The target is a bacterial HTH arsR-type domain-containing protein.

Target sequence: MPRQPQSPEPDEIELGAVLSALADPHRRRVVRALVHDVDASERSCTSFGLDLSKSTRSHHFKVLREAGLVRQVDRGNRSGVTLRRQDLDARFPGLLALIGDEDGD

Starting nanobody, numbered sequentially along its chain: QVQLQESGGGLVQAGGSLRLSCAVSGITGTVDVFYWYRQAPGKQRELVAIIYLGGRALYADSAKGRFTISRDNTKNTVYLQMDNLKPEDTAVYYCNAIFNGAEYWGQGTQVTVSS

In silico complex, binder last:
Amino acid sequence: MPRQPQSPEPDEIELGAVLSALADPHRRRVVRALVHDVDASERSCTSFGLDLSKSTRSHHFKVLREAGLVRQVDRGNRSGVTLRRQDLDARFPGLLALIGDEDGD
Amino acid sequence: QVQLQESGGGLVQAGGSLRLSCAVSGITGTVDVFYWYRQAPGKQRELVAIIYLGGRALYADSAKGRFTISRDNTKNTVYLQMDNLKPEDTAVYYCNAIFNGAEYWGQGTQVTVSS
């Protein structure tokens, strides 16, 4: 079964891509929310309170997915997203804790 | 050989408390991240709590205010203090640890909360 397009395997996640993806405050807000959602619930891409156009929002999730920060699943009428928590905790220990500590709105 | 040994499970009445422990042996150094998961019969395994090397803890909503995760880095041991236990907390509780980019699991300890 093919994996989702443009998603790196755990050992292919690169620090530069992760840091570039996290430079944008909208993307950090998404990741911070997912870090705090320990229940690991799949969330709709529209549930993060981003006041952005549909195309801009879609671009942000593409960047997050391609960096290896999230998984995205097409549900037909919506797109679901989850954090790649254990992959990132294993690859970059301490990164998700740092993001979770950042003061957000 | 890395091994995780859980202890502290058992039978307790609703409203009671238990303290789970999980000790990691066979490593040189300090565990990067500890997780506690649980799995009730017929349900999927769910993440309950996380504690990072610096002591930052995160909790599932079902655990907030009742459970406390902590760690002793000199013993490479994680704890889960569970207070005000409810029958829905009945599950096998699993310790999971990240060390040197690798993931390790314990065998689980049964927690049973009677009404």

The structures and effects described here come from a model, so they are plausible predictions that no experiment has verified.

The binder's Arg56, in CDR2, forms a salt bridge with target Asp101 and hydrogen-bonds to the backbone of target Gly100. What does Arg56→Asn do?

Prediction: It boosts binding, and this candidate becomes the working design. Asn56 hydrogen-bonds to Asp101 and gives up the other contacts. The site apparently needs no positive charge, and a shorter side chain may cost less to hold still.

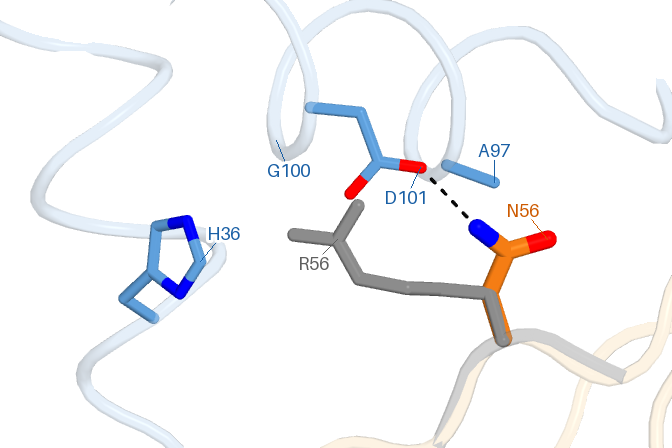
Arg56→Asn near target His36, Ala97, Gly100 and Asp101, with the old side chain gray, the new one orange and target residues blue. The close-ups each come from a single predicted structure, whose polar contacts are dashed; the text counts only contacts that most of the models share.

Leu58, also in the binder's CDR2, rests against target Val35. How does Leu58→Asn fare?

Prediction: The candidate ranks lower. Asn58 meets target Val38 instead, and a polar amide is probably a poorer partner for these nonpolar valines.

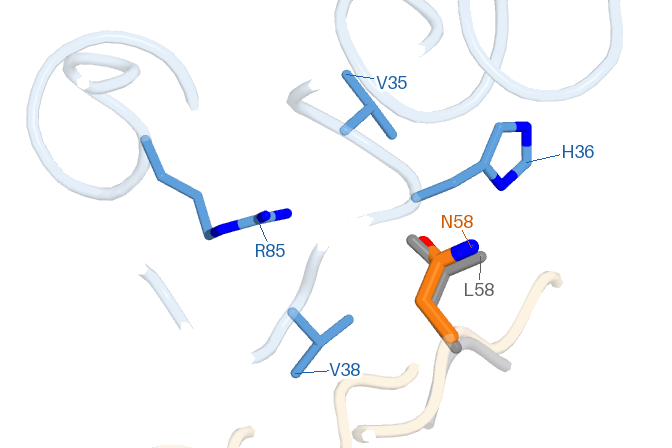
Leu58→Asn beside target Val35, His36 and Val38.

What about Leu58→Pro, at the same contact with target Val35?

Prediction: This is harmful too. Pro58 only grazes target Val38. Binder Asn56 and Asp61 gain contacts with target Ala97 and Asp39, respectively, but proline likely lacks leucine's reach and may strain the backbone. Leucine stays.

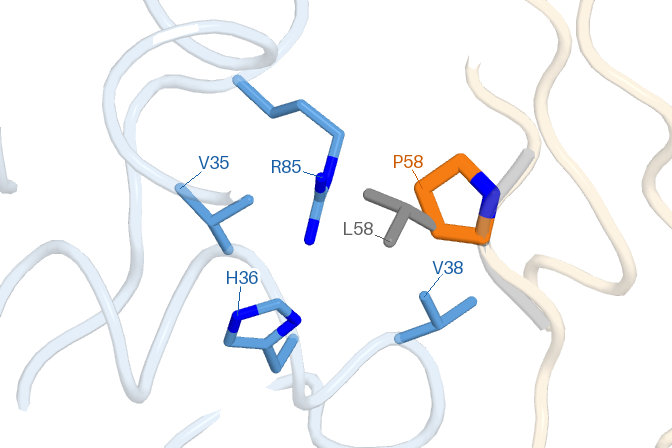
Leu58→Pro with target Val35, Val38 and Arg85.

The binder's Tyr52, in CDR2, lies against target Asp89 and Ala97 and hydrogen-bonds to Asp89. What follows from Tyr52→Gly?

Prediction: A large loss. The model can no longer place the nanobody reliably, which suggests that this side chain anchors the interface.

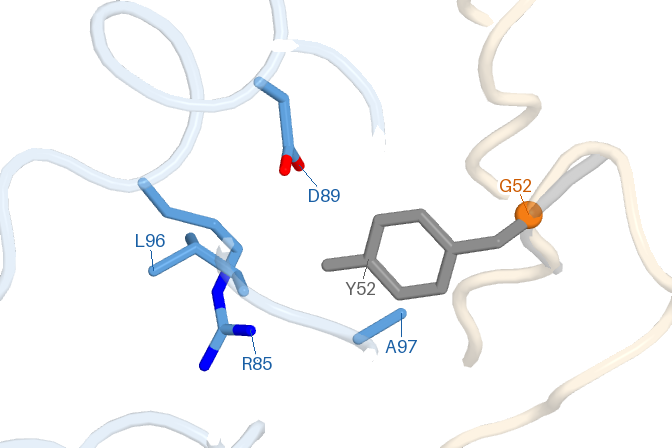
Tyr52→Gly, laid onto the earlier design's pose, with target Arg85, Asp89, Leu96 and Ala97.

In CDR3, the binder's Ile98 touches target Ala90. What is the effect of Ile98→Arg?

Prediction: A gain, which is carried into the working design. Arg98 keeps the Ala90 contact, lies along target Asp89 and hydrogen-bonds to target Gln86. Nearby, binder Tyr35 gains a hydrogen bond to Gln86 as binder Asn96 loses one. Arginine probably suits this helix because its stem covers nonpolar surface while its tip reaches polar groups.

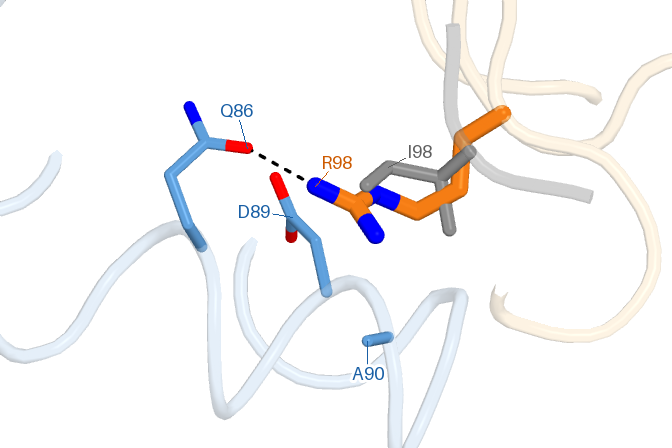
Ile98→Arg against target Gln86, Asp89 and Ala90.

Gly54 in the binder's CDR2 has no consistent contact with the target. Does Gly54→Asn make a difference?

Prediction: It is harmless but no help, so glycine stays. Asn54 only brushes target Ala97 and Asp101, likely too lightly to matter.

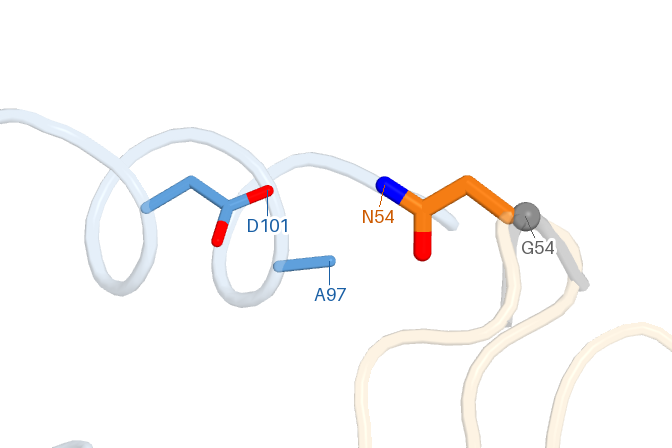
Gly54→Asn near target Ala97 and Asp101.

The binder's Asn56 now touches target Ala97 and hydrogen-bonds to target Asp101. How does Asn56→Phe compare?

Prediction: The candidate is more likely to bind, by the model, and becomes the working design. The ring spreads across target His36, Ala97, Gly100 and Asp101, while binder Tyr52 gains a hydrogen bond to target Arg85. Covering this patch seems to be worth more than a polar bond to Asp101.

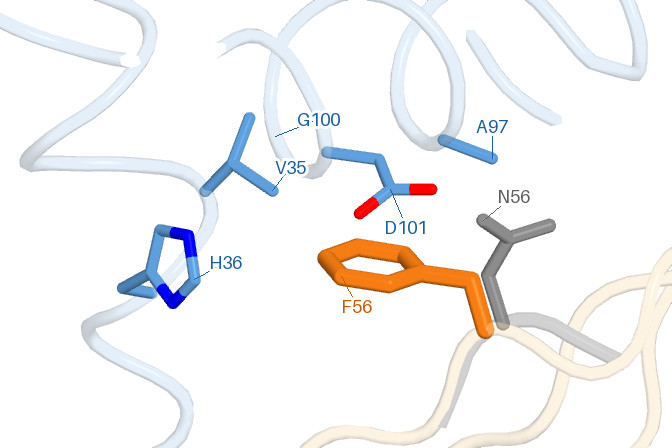
Asn56→Phe among target His36, Ala97, Gly100 and Asp101.

The binder's Val33, in CDR1, sits against target Asp89. What happens with Val33→Thr?

Prediction: The ranking is about the same, and valine stays. Thr33 hardly reaches Asp89, and binder Tyr35 loses its hydrogen bond to target Gln86. The similar shapes of threonine and valine may explain the tolerance.

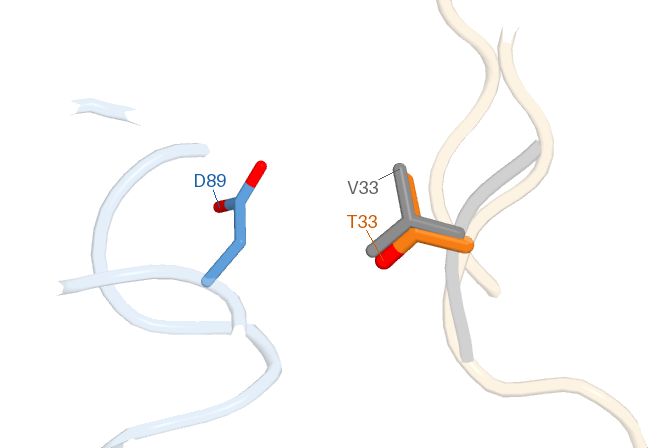
Val33→Thr beside target Asp89.

Its neighbor in the binder, Asp32, contacts target Pro93. What does Asp32→Ile bring?

Prediction: It sharply diminishes binding. Ile32 still touches Pro93, but binder Val33 loses target Asp89, and binder Tyr52 loses its hydrogen bond to target Arg85. The contact at position 32 does not explain the drop; aspartate may help shape CDR1.

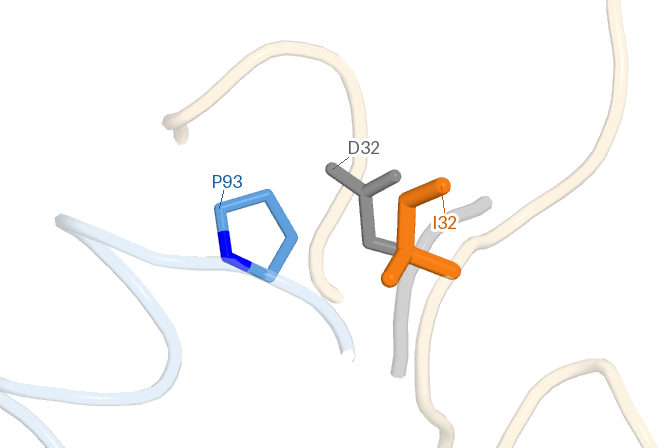
Asp32→Ile next to target Pro93.

In the working design, Leu58 touches target Val35 and His36. How does Leu58→Tyr do?

Prediction: It ranks lower. Tyr58 keeps those contacts, reaches target Gly100 and hydrogen-bonds to the backbone of target Asp101. However, binder Phe56 loses His36 and Gly100, so the rings likely compete for the same surface.

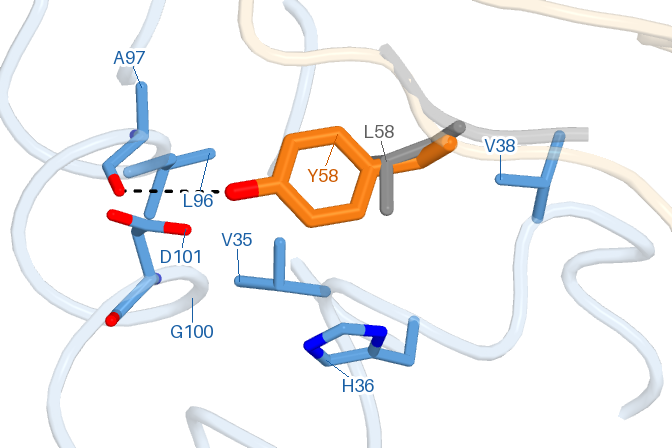
Leu58→Tyr with target Val35, His36, Gly100 and Asp101.

The binder's Tyr35 rests on target Gln86 and hydrogen-bonds to it and to target Asp89. What is the result of Tyr35→Phe?

Prediction: A loss. Phe35 only skims Gln86 and Asp89. Since the mutation removes just the hydroxyl, that group's hydrogen bonds probably account for the difference.

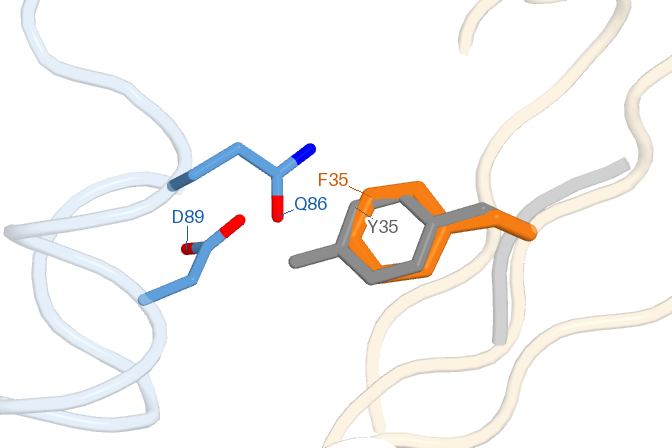
Tyr35→Phe facing target Gln86 and Asp89.

The binder's Tyr52 now hydrogen-bonds to target Arg85 as well as Asp89, and still touches Ala97. How does Tyr52→Gly fare with Phe56 and Arg98 in place?

Prediction: The candidate is far less likely to bind, and the model again finds no dependable arrangement. The gains elsewhere apparently cannot replace this tyrosine.

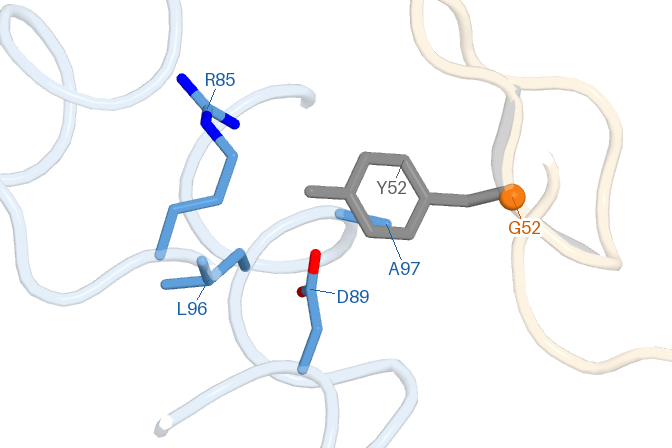
Tyr52→Gly, overlaid on the working design's pose, with target Arg85, Asp89 and Ala97.

What if the binder's Tyr35, bonded to target Gln86 and Asp89, is changed by Tyr35→Glu?

Prediction: The mutation is harmful. The hydrogen bonds disappear, and Glu35 brings a negative charge close to Asp89, which probably repels it.

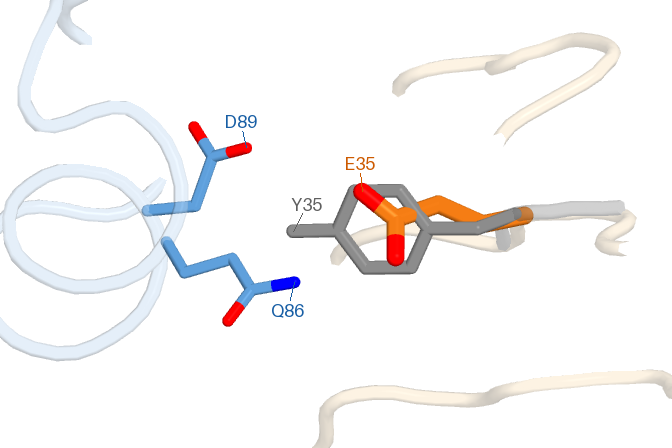
Tyr35→Glu near target Gln86 and Asp89.

Tyr52→Phe alters the binder residue that touches target Ala97 and bonds to target Arg85 and Asp89. What is its effect?

Prediction: A large loss, with the nanobody's position left uncertain, as it was with glycine. The ring alone is apparently not enough, which points to the hydroxyl and its hydrogen bonds.

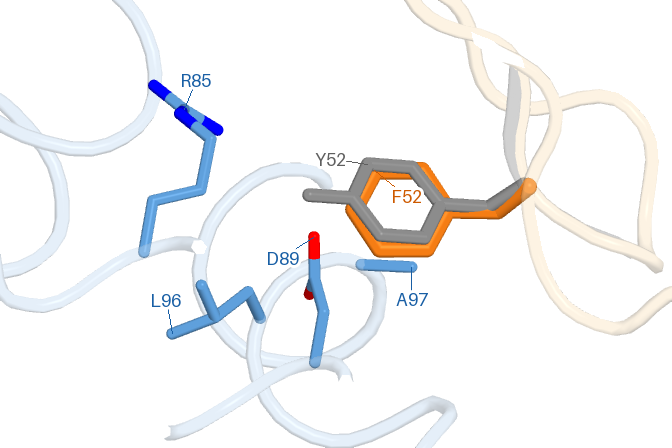
Tyr52→Phe, superposed on the working design's pose, with target Arg85, Asp89 and Ala97.

How does Tyr35→Trp affect the binder, given the tyrosine's bonds to target Gln86 and Asp89?

Prediction: It ranks far lower. Trp35 touches both residues but hydrogen-bonds to neither. Binder Tyr52 also loses its bond to target Arg85, and binder Arg98 its bond to Gln86. The bulkier ring likely disturbs the surrounding polar network.

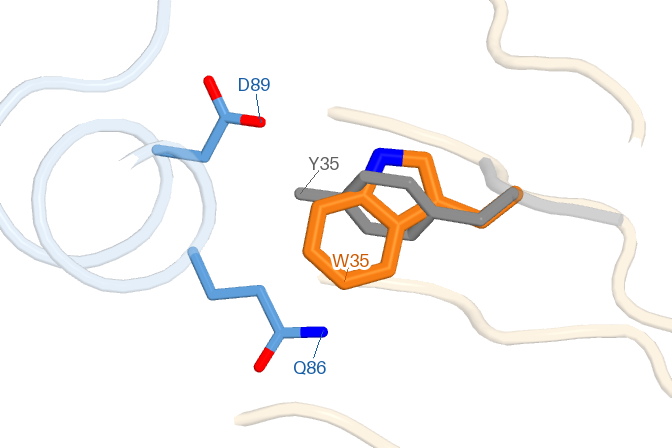
Tyr35→Trp against target Gln86 and Asp89.

The binder's Gly101, in CDR3, makes only glancing contact with target Ala90. What comes of Gly101→Ser?

Prediction: The change is neutral and is not kept. Ser101 hydrogen-bonds to the backbone of Ala90, a bond that may merely replace one with water.

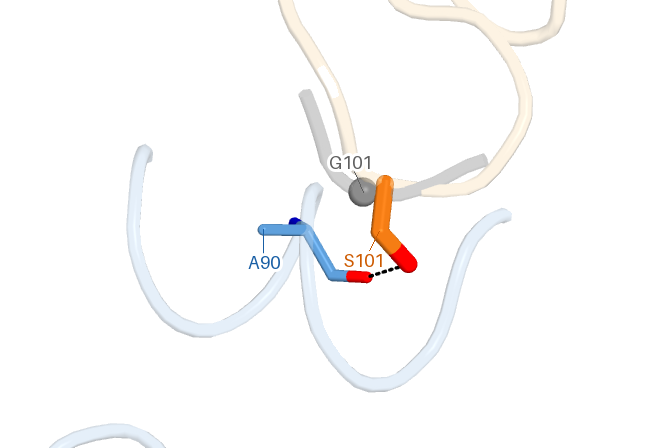
Gly101→Ser beside target Ala90.

At the binder's Val33, which touches target Asp89, what does Val33→Ile do?

Prediction: The candidate ranks about level, so valine remains. Ile33 also reaches target Pro93, and binder Tyr52 gains contact with target Leu96. Binder Tyr35 and Tyr52 lose their hydrogen bonds to target Gln86 and Arg85, respectively, which may offset the extra packing.

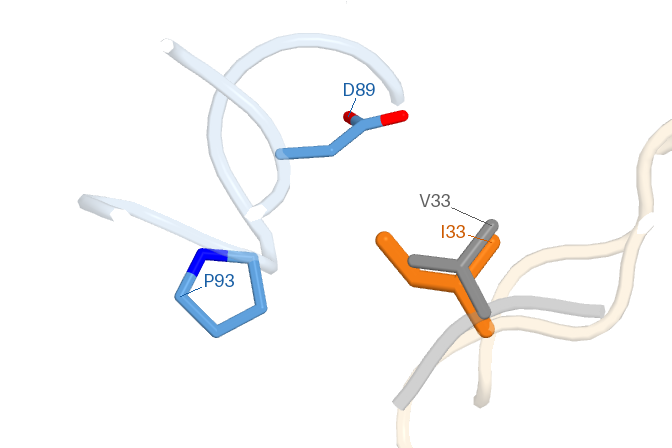
Val33→Ile with target Asp89 and Pro93.

And Gly101→Ala, where the binder's glycine just brushes target Ala90?

Prediction: It is harmless, without a gain, and glycine stays. The new methyl group rests on Ala90 but probably buries too little surface to count.

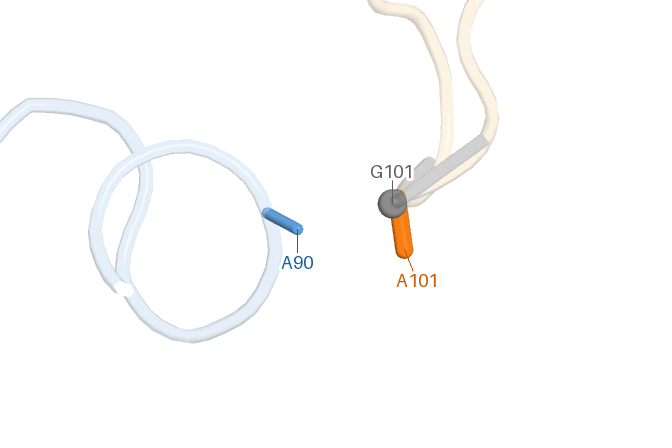
Gly101→Ala next to target Ala90.

The best design carries Arg56→Phe/Ile98→Arg. It is predicted to bind far better than the starting nanobody, and its interface is modelled with confidence.

Final sequence: QVQLQESGGGLVQAGGSLRLSCAVSGITGTVDVFYWYRQAPGKQRELVAIIYLGGFALYADSAKGRFTISRDNTKNTVYLQMDNLKPEDTAVYYCNARFNGAEYWGQGTQVTVSS

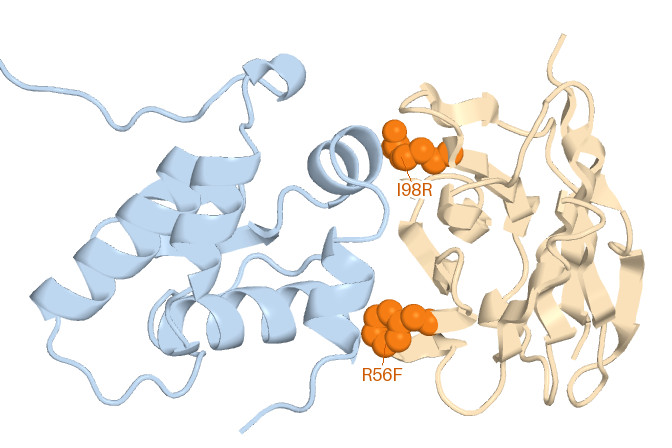
The final complex, with the target pale blue, the binder pale orange and the side chains that differ from the start as orange spheres.

The predictions favor a binder that meets the target's helical Arg85, Gln86 and Asp89 with well-placed hydrogen bonds. Tyrosines at binder positions 52 and 35 carry this network, each apparently needing its hydroxyl, and arginine at 98 joins it while covering target Ala90. On the patch around target His36, Ala97 and Gly100, the model prefers phenylalanine at binder position 56 to either polar residue tried, with leucine beside it at 58 against target Val35. It also strongly prefers aspartate to isoleucine at 32, for reasons that are less clear.

The predictions argue against removing either hydroxyl, placing a negative charge or a bulkier ring at 35, and putting asparagine, proline or tyrosine at 58. Binder positions 33, 54 and 101 tolerate the modest changes tried but gain nothing from them, so an added contact is not by itself a reason to expect tighter binding.